# Reading a nanobody interface one replacement at a time

The target is an I78 family peptidase inhibitor from *Pseudomonas typographi*, and the sequence used here may be only one domain of it. The binder is a nanobody, a single antibody domain. Residues are numbered straight along each chain, not by an antibody scheme.

Target sequence: MDNQHVVQALQHLLGTTYDKTTKSTVTELTGRTRVVGPNDITTREFDLQRVHVRVGAQGRIEAITFG

Starting nanobody: QVQLVESGGGSVQAGGSLRLSCAASGTTLSNYIMGWFRQAPGKEREGVAALVPRYGSTYYADSVKGRFTVSLDNAKNTVYLQMNSLKPEDTALYYCAAFKYSPDFILSVESVDYWGQGTQVTVSA

Folding the sequences together gives this model.
């Protein structure tokens, strides 16, 4: 599944609350195993397979990005 | 059996500095990633900084870059977090954490193998 399809598969998560189940949901829907949440620290490498779940101040998912 | 003991927490005014210590026992740190997490009241625990002892590499949350520095004293088997230019939003219970090294790691609560007990940091306006 390429990144455009990943974004499409995750569209319904935008605006929802990020919680401890969100990473497993992303993996189930996309097959992506490297998922970075708002509370994580990761290596500085650039990896287009790595999915970033961007979260706003209210805890809601605002964007899905890659890198 | 890895044991992690934090110390150095306390109360300071905004703009102040504190240095946290995490003394590790039960193993050498070369096979681990050492991390600092924090948890403010009503919020989820979040990663603050990480150090890979084998390589000396360091990683920081965006909210603390330029203000916090993580370091290692191999002789004392101790990891430090130097916190400068402290802000009220840095108020939290700070935890030391260890997990097994992997080159493409994501430091997250779910990946931690060992936690310390936590040390409180309070920053007043």
């Amino acid at each position: 599944m390429d990144n455009q399809h990943v974004v499409q598969a995750l569209q319904h998560l935008l605006g929802t609350t990020y919680d401890k189940t969100t990473k497993s949901t992303v993996t189930e829907l996309t097959g992506r195993t490297r998922v970075v949440g708002p509370n994580d620290i990761t290596t500085r490498e650039f990896d287009l397979q790595r999915v970033h779940v961007r979260v706003g101040a209210q805890g809601r998912i605002e964007a899905i990005t890659f890198g | 059996q890895v044991q992690l003991v934090e110390s150095g927490g306390g109360s300071v005014q905004a703009g102040g500095s504190l240095r946290l210590s995490c003394a590790a026992s039960g193993t050498t740190l070369s096979n681990y990633i050492m991390g600092w997490f924090r948890q403010a009241p009503g919020k989820e625990r979040e990663g603050v900084a990480a150090l890979v002892p084998r390589y000396g590499s360091t990683y920081y949350a965006d909210s603390v870059k330029g203000r916090f520095t993580v370091s290692l004293d191999n002789a004392k088997n101790t990891v430090y977090l130097q916190m400068n230019s402290l802000k009220p939003e840095d108020t939290a219970l700070y935890y030391c954490a260890a997990f097994k090294y992997s080159p493409d790691f994501i430091l997250s609560v779910e990946s931690v193998d060992y936690w310390g007990q936590g040390t409180q940091v309070t920053v007043s306006a």

All the structures and changes in binding described here are computed; none has been measured.

In the starting model, the nanobody sits against a target strand containing Arg34 and Val36, the loop from Asn39 to Glu45, and Lys23 on a helix. CDR3 does most of the work. Binder Asp104 pairs with target Arg34 through both charge and a backbone hydrogen bond, while Phe105 rests on Thr43. Ile106 covers Arg34, Val36, Asp40 and Thr42. Leu107 contacts Ile41 and shares a backbone-to-backbone hydrogen bond with it. Ser108 touches Asp40, and Glu110 forms a salt bridge with Lys23, though it also lies near the like-charged Asp40. From CDR2, Tyr59 covers Thr43 and Arg44, and the backbone of Thr58 bonds to Arg44. Framework residues Glu46 and Gly47 meet Asn39.

Each variant below carries one replacement, made on the incumbent, the best design so far. A variant becomes the new incumbent only if it is predicted to bind better.

## F105Y

Phe105, in CDR3, lies against target Thr43. This replacement keeps the aromatic ring and adds a hydroxyl.

The predicted affinity class for F105Y is unaltered, so the starting design remains the incumbent. Tyr105 now contacts Arg44 and shares a backbone-to-backbone hydrogen bond with Thr43. Elsewhere, the salt bridges from Asp104 to Arg34 and from Glu110 to Lys23 disappear from the model. These gains and losses may roughly cancel.

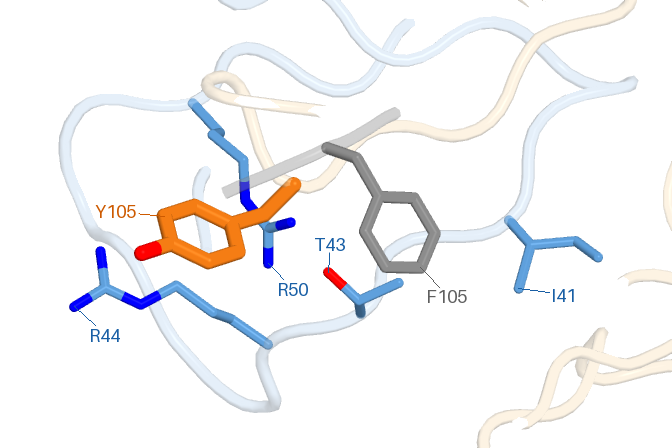
Close-up of F105Y, with the old side chain in gray, the new one in orange and target residues Ile41, Thr43, Arg44 and Arg50 in blue. These views use one predicted model apiece and draw its polar contacts as dashes; some don't hold up in repeat predictions, and the text doesn't count them.

## Y59Q

Tyr59, in CDR2, covers Thr43 and Arg44 of the target. Glutamine is polar and uncharged, and has no ring.

The modelled complex between the target and the Y59Q variant binds about as tightly as the incumbent, which stays in place. Gln59 touches Thr42 instead. Binder Ser108 gains hydrogen bonds to Lys23 and Asp40, while Asp104 loses both its salt bridge and its backbone hydrogen bond to Arg34. The new polar contacts may offset those losses.

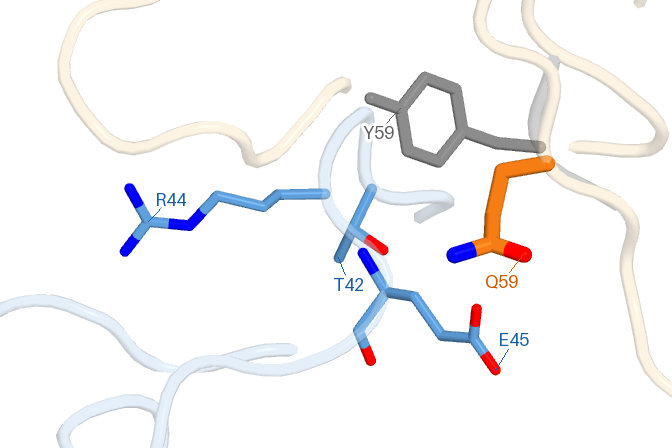
Close-up of Y59Q, with the old binder laid onto the new pose and target residues Thr42, Arg44 and Glu45 drawn.

## F105R

Back at Phe105 and its contact with Thr43, this replacement swaps the ring for a long, positively charged chain.

Against the target, the F105R variant is predicted to perform worse than the incumbent, and it is not carried forward. The model gives no reliable placement for Arg105, so its contacts can't be read. A plausible reason is that a positive charge is unwelcome near target Arg44.

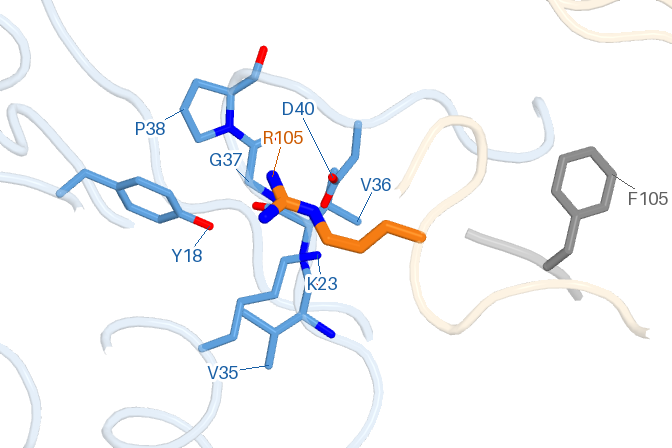
Close-up of F105R, with the variant laid onto the earlier design's pose and target residues Tyr18, Lys23, Val35, Val36, Gly37, Pro38 and Asp40 drawn.

## S108N

Ser108 is a small CDR3 residue resting on target Asp40. Asparagine is also polar, but larger.

Here's my read on S108N: probably a loss in affinity, going by the prediction. The incumbent holds. The new side chain has no dependable position in the model, so the cause stays uncertain; the extra bulk may simply fit poorly beside Asp40.

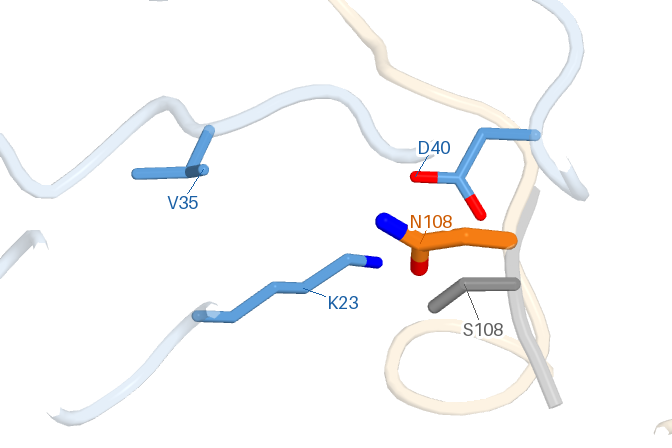
Close-up of S108N, with target residues Lys23, Val35 and Asp40 drawn.

## L107H

Leu107, in CDR3, places a greasy side chain on target Ile41, and its backbone bonds to the backbone of the same residue. Histidine brings a polar ring.

Binding-wise, the L107H variant is predicted to be impaired, and the incumbent stays. His107 can't be placed with any certainty. The likely problem is polarity, since Ile41 offers a nonpolar surface that suits leucine better.

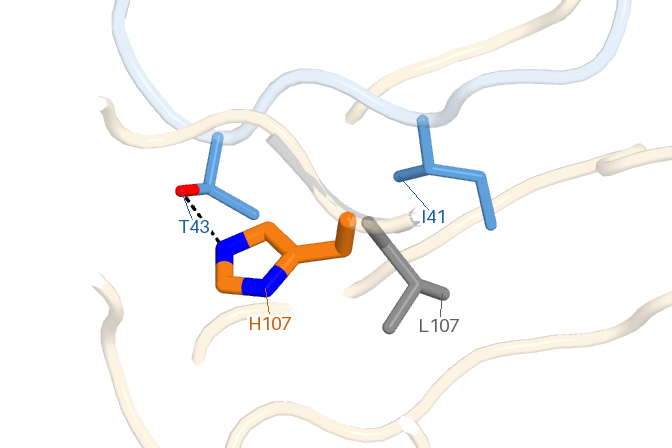
Close-up of L107H, with target residues Ile41 and Thr43 drawn.

## M34F

Met34 belongs to CDR1 and makes no steady contact with the target. Phenylalanine is another nonpolar residue, but aromatic.

The predicted affinity class for M34F is unaltered, and the incumbent is kept. Phe34 doesn't reach the target either. The one change noted at the interface is binder Asp104 coming near Glu45, which carries the same charge. With no direct contact before or after, a small effect is unsurprising.

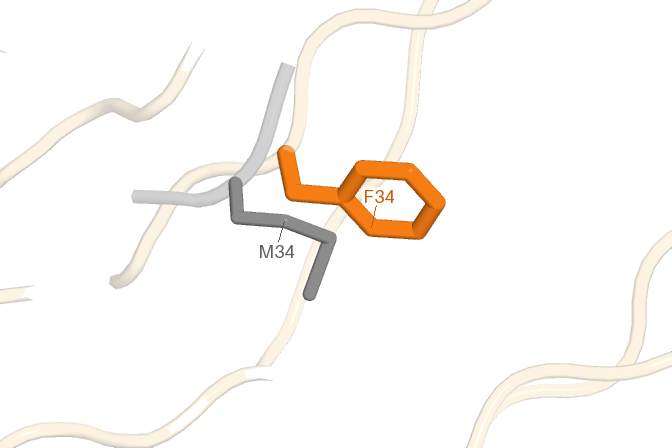
Close-up of M34F, where no target residue is close enough to be drawn.

## F99L

Phe99 sits at the start of CDR3, also without steady contact with the target. Leucine is smaller and nonpolar, and lacks the ring.

The complex between the target and the F99L variant is predicted to bind more tightly than the incumbent, so F99L is carried forward. Leu99 makes no steady target contact, and no other contact changes. The contacts therefore don't explain the gain; any effect is presumably indirect, perhaps through how CDR3 is supported.

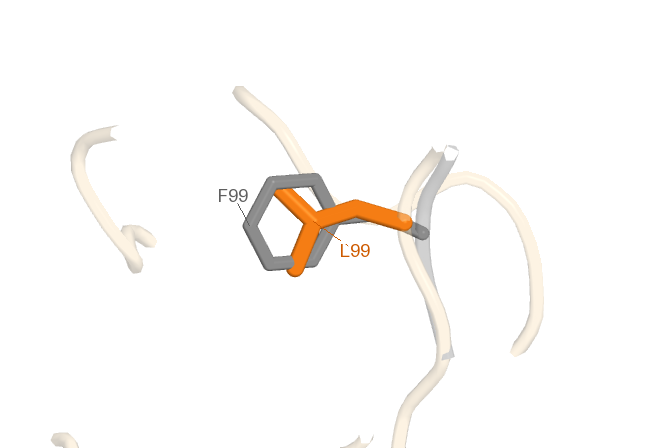
Close-up of F99L, where no target residue is close enough to be drawn.

## A50V

Ala50, in CDR2, has no steady contact with the target. Valine adds a little nonpolar bulk.

Against the target, the A50V variant is predicted to perform on par with the incumbent, which remains the F99L design. Val50 now reaches Ile41, a sensible nonpolar pairing, but the added contact is probably too small to matter.

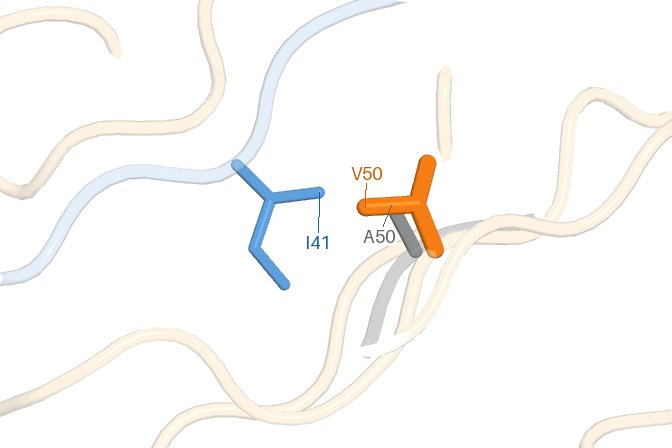
Close-up of A50V, with target residue Ile41 drawn.

## L107M

Leu107 still holds target Ile41 through its side chain and backbone. Methionine is also nonpolar, with a longer, more flexible chain.

Here's my read on L107M: probably no real difference in predicted affinity, so the incumbent doesn't change. Met107 keeps both interactions with Ile41. Nearby, Phe105 gains contact and a backbone hydrogen bond with Thr42, while Ile106 lets go of Thr42. Similar size and greasiness likely explain the close match.

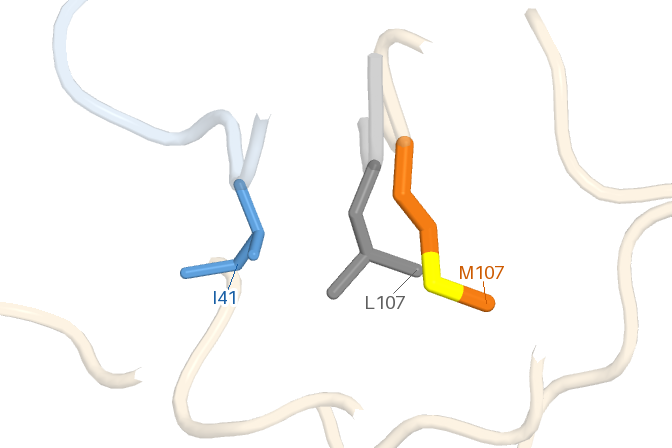
Close-up of L107M, with target residue Ile41 drawn.

## I106T

Ile106, in CDR3, covers target residues Arg34, Val36, Asp40 and Thr42. Threonine is smaller and carries a hydroxyl.

Binding-wise, the I106T variant is predicted to be improved, and it becomes the new incumbent. Thr106 gives up Arg34 and Val36 but keeps Asp40 and Thr42, adding a hydrogen bond to Thr42. Phe105 gains a backbone hydrogen bond to Thr42 as well, although the Asp104 salt bridge with Arg34 is lost. A polar side chain probably suits the Asp40 and Thr42 surroundings better.

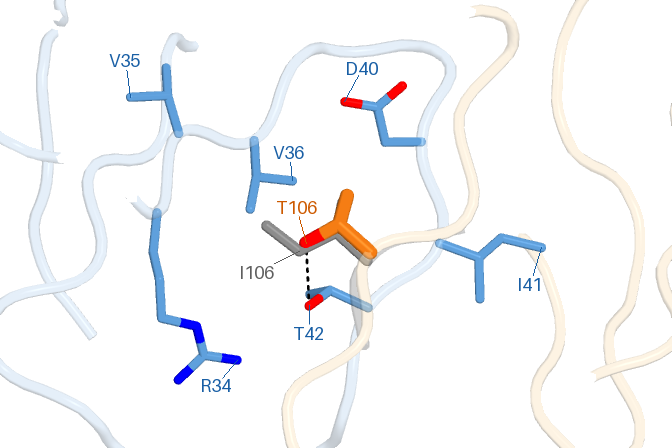
Close-up of I106T, with target residues Arg34, Val35, Val36, Asp40, Ile41 and Thr42 drawn.

## F105L

In this incumbent, Phe105 rests on target Thr43 and its backbone bonds to Thr42. Leucine stays nonpolar but drops the ring.

The predicted affinity class for F105L is badly compromised, and the incumbent stands. Leu105 has no trustworthy placement. Since tyrosine was predicted to do no harm here, the missing aromatic ring is a reasonable suspect.

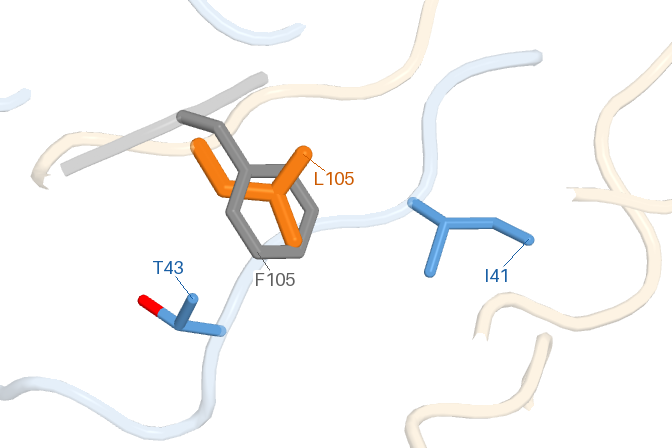
Close-up of F105L, with target residues Ile41 and Thr43 drawn.

## D104Q

Asp104, in CDR3, touches target Arg34 and bonds to it through its backbone; its salt bridge was already gone from the incumbent's model. Glutamine is longer and neutral.

The complex between the target and the D104Q variant is predicted to bind more tightly than the incumbent, and D104Q is carried forward. Gln104 keeps both interactions with Arg34 and extends to Glu45. Removing a negative charge near Glu45 probably helps, with the longer side chain adding contact.

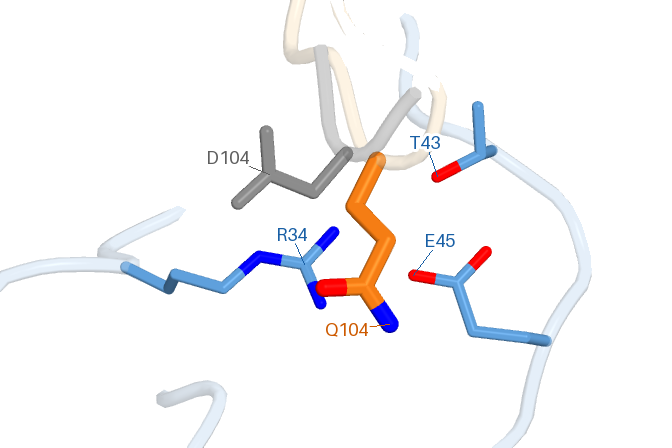
Close-up of D104Q, with target residues Arg34, Thr43 and Glu45 drawn.

## Y59D

Tyr59 now covers target residues Ile41, Thr43 and Arg44. Aspartate is much smaller and negatively charged.

Against the target, the Y59D variant is predicted to perform far worse than the incumbent, which is retained. Asp59 gains a salt bridge with Arg44 and still touches Ile41, but loses Thr43, and Gln104 loses Glu45. One attractive charge pair apparently doesn't make up for the lost surface. Neutral glutamine was predicted to be tolerated here, though in the starting design.

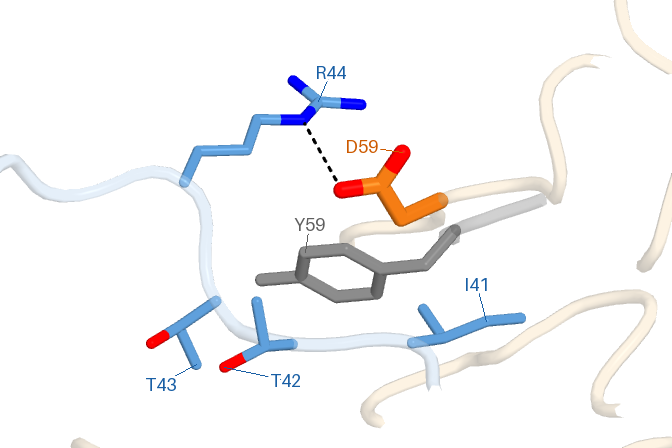
Close-up of Y59D, with target residues Ile41, Thr42, Thr43 and Arg44 drawn.

## F105L, on the D104Q incumbent

The same replacement returns in a new setting. Phe105 now contacts target Thr43, shares a backbone-to-backbone hydrogen bond with it, and also bonds to Thr42 through its backbone.

Here's my read on F105L: probably a large loss in predicted affinity, as before. The incumbent is unchanged. Leu105 again lacks a dependable position, and loss of the aromatic ring remains the likeliest reason.

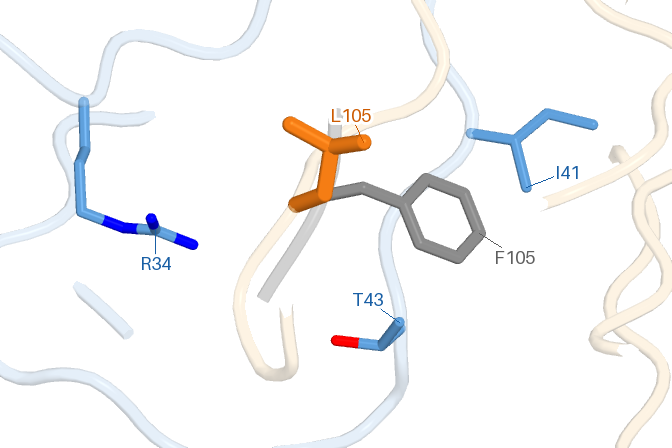
Close-up of F105L on the newer incumbent, with target residues Arg34, Ile41 and Thr43 drawn.

## A50F

Ala50 makes only marginal contact with target Ile41. Phenylalanine adds a large aromatic ring.

Binding-wise, the A50F variant is predicted to be severely impaired, so alanine stays. The model can't settle where Phe50 goes. Valine was predicted to be neutral at this position, which suggests that size is the trouble: there seems to be room for a little bulk, but not a ring.

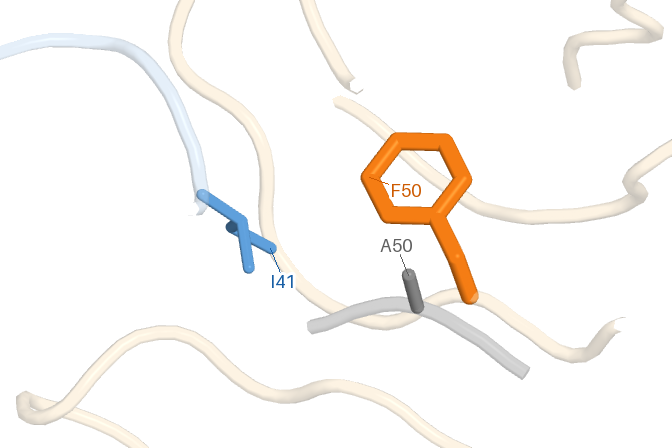
Close-up of A50F, with target residue Ile41 drawn.

## T58E

Thr58, in CDR2, meets target Arg44 through a backbone hydrogen bond. Glutamate brings a longer, negatively charged side chain.

The predicted affinity class for T58E is unaltered, and the incumbent stays. Glu58 keeps the backbone hydrogen bond, and its side chain adds no listed contact. As the interaction belongs to the backbone, the side chain probably matters little.

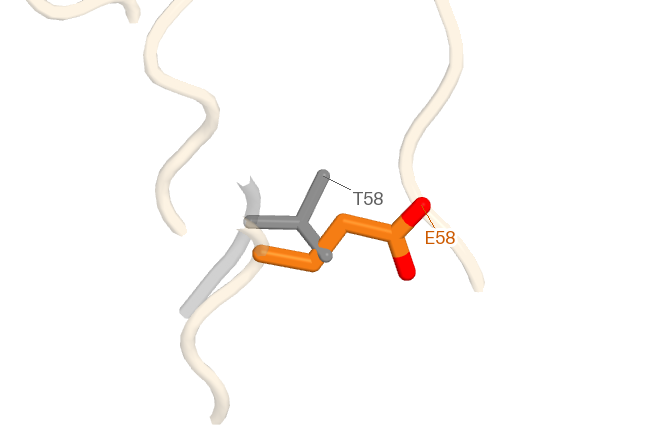
Close-up of T58E, where no target residue is close enough to be drawn.

## Q104G

Gln104 touches target Arg34 and Glu45, and its backbone bonds to Arg34. Glycine removes the side chain altogether.

The complex between the target and the Q104G variant is predicted to bind far less tightly than the incumbent, which keeps its glutamine. Gly104 retains the backbone hydrogen bond but loses the side-chain contacts with Arg34 and Glu45. That suggests the backbone bond isn't enough by itself.

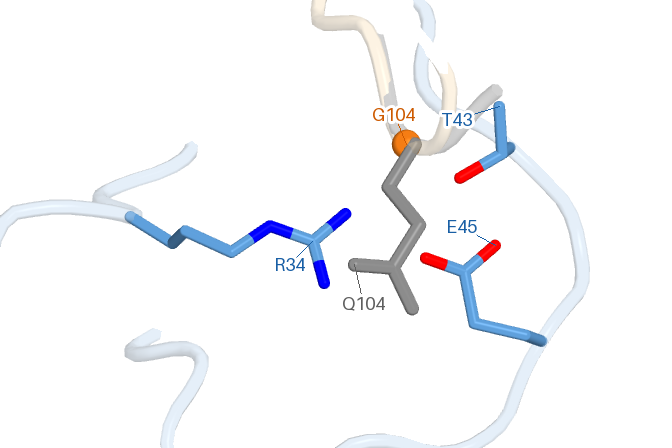
Close-up of Q104G, with target residues Arg34, Thr43 and Glu45 drawn.

## L107V

Leu107 keeps its nonpolar and backbone interactions with target Ile41. Valine is nonpolar too, but shorter.

Against the target, the L107V variant is predicted to perform far worse than the incumbent, which stays. Val107 keeps both interactions with Ile41, yet Gln104 loses Glu45 and Phe105 loses its backbone hydrogen bond with Thr43. The shorter side chain may fill the space less well, but the contacts only partly explain so large a drop.

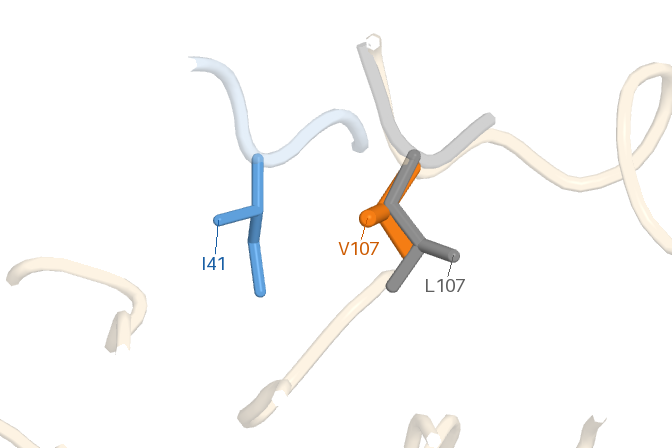
Close-up of L107V, with target residue Ile41 drawn.

## T106I

Thr106 touches target residues Asp40 and Thr42, with a hydrogen bond to Thr42. This replacement restores the original isoleucine.

Here's my read on T106I: probably a large loss in predicted affinity, leaving the incumbent in place. Ile106 regains Arg34 and Val36 and keeps Asp40, but loses Thr42 entirely. This mirrors I106T, and again suggests that the polar contact with Thr42 is worth more than the extra nonpolar coverage.

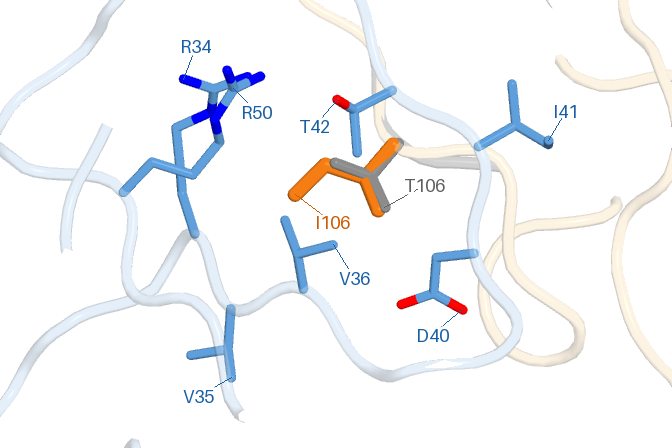
Close-up of T106I, with target residues Arg34, Val35, Val36, Asp40, Ile41, Thr42 and Arg50 drawn.

## The final design

The best design overall is the D104Q incumbent, which carries F99L, I106T and D104Q together. It is predicted to bind far more tightly than the starting nanobody.

Final nanobody: QVQLVESGGGSVQAGGSLRLSCAASGTTLSNYIMGWFRQAPGKEREGVAALVPRYGSTYYADSVKGRFTVSLDNAKNTVYLQMNSLKPEDTALYYCAALKYSPQFTLSVESVDYWGQGTQVTVSA

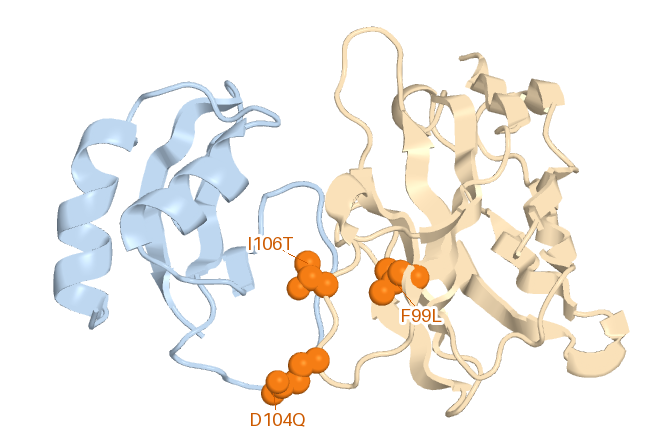
The whole final complex, with the target in pale blue, the binder in pale orange and the side chains that differ from the start shown as orange spheres.

## What this target wants from a binder

The predictions favor a CDR3 that runs along Arg34 and the Asp40 to Glu45 loop, with a different kind of side chain at each position. Position 104 wants a neutral, polar chain long enough to reach Arg34 and Glu45; glycine is too little. Position 105 wants an aromatic ring by Thr43, either phenylalanine or tyrosine, and not leucine or arginine. Position 106 favors threonine, which can hydrogen-bond to Thr42, over isoleucine. Position 107 wants a long nonpolar chain on Ile41: leucine or methionine, but not histidine or valine. Position 108 is best kept as a small serine beside Asp40.

In CDR2, Tyr59 is a sound choice against Thr43 and Arg44. Glutamine looked tolerable in the starting design, but aspartate is best avoided despite its salt bridge. Position 50 should stay small, and position 58 appears to contribute mainly through its backbone. Leucine at position 99 is favored for reasons the contacts don't reveal, a reminder that residues away from the interface can matter too.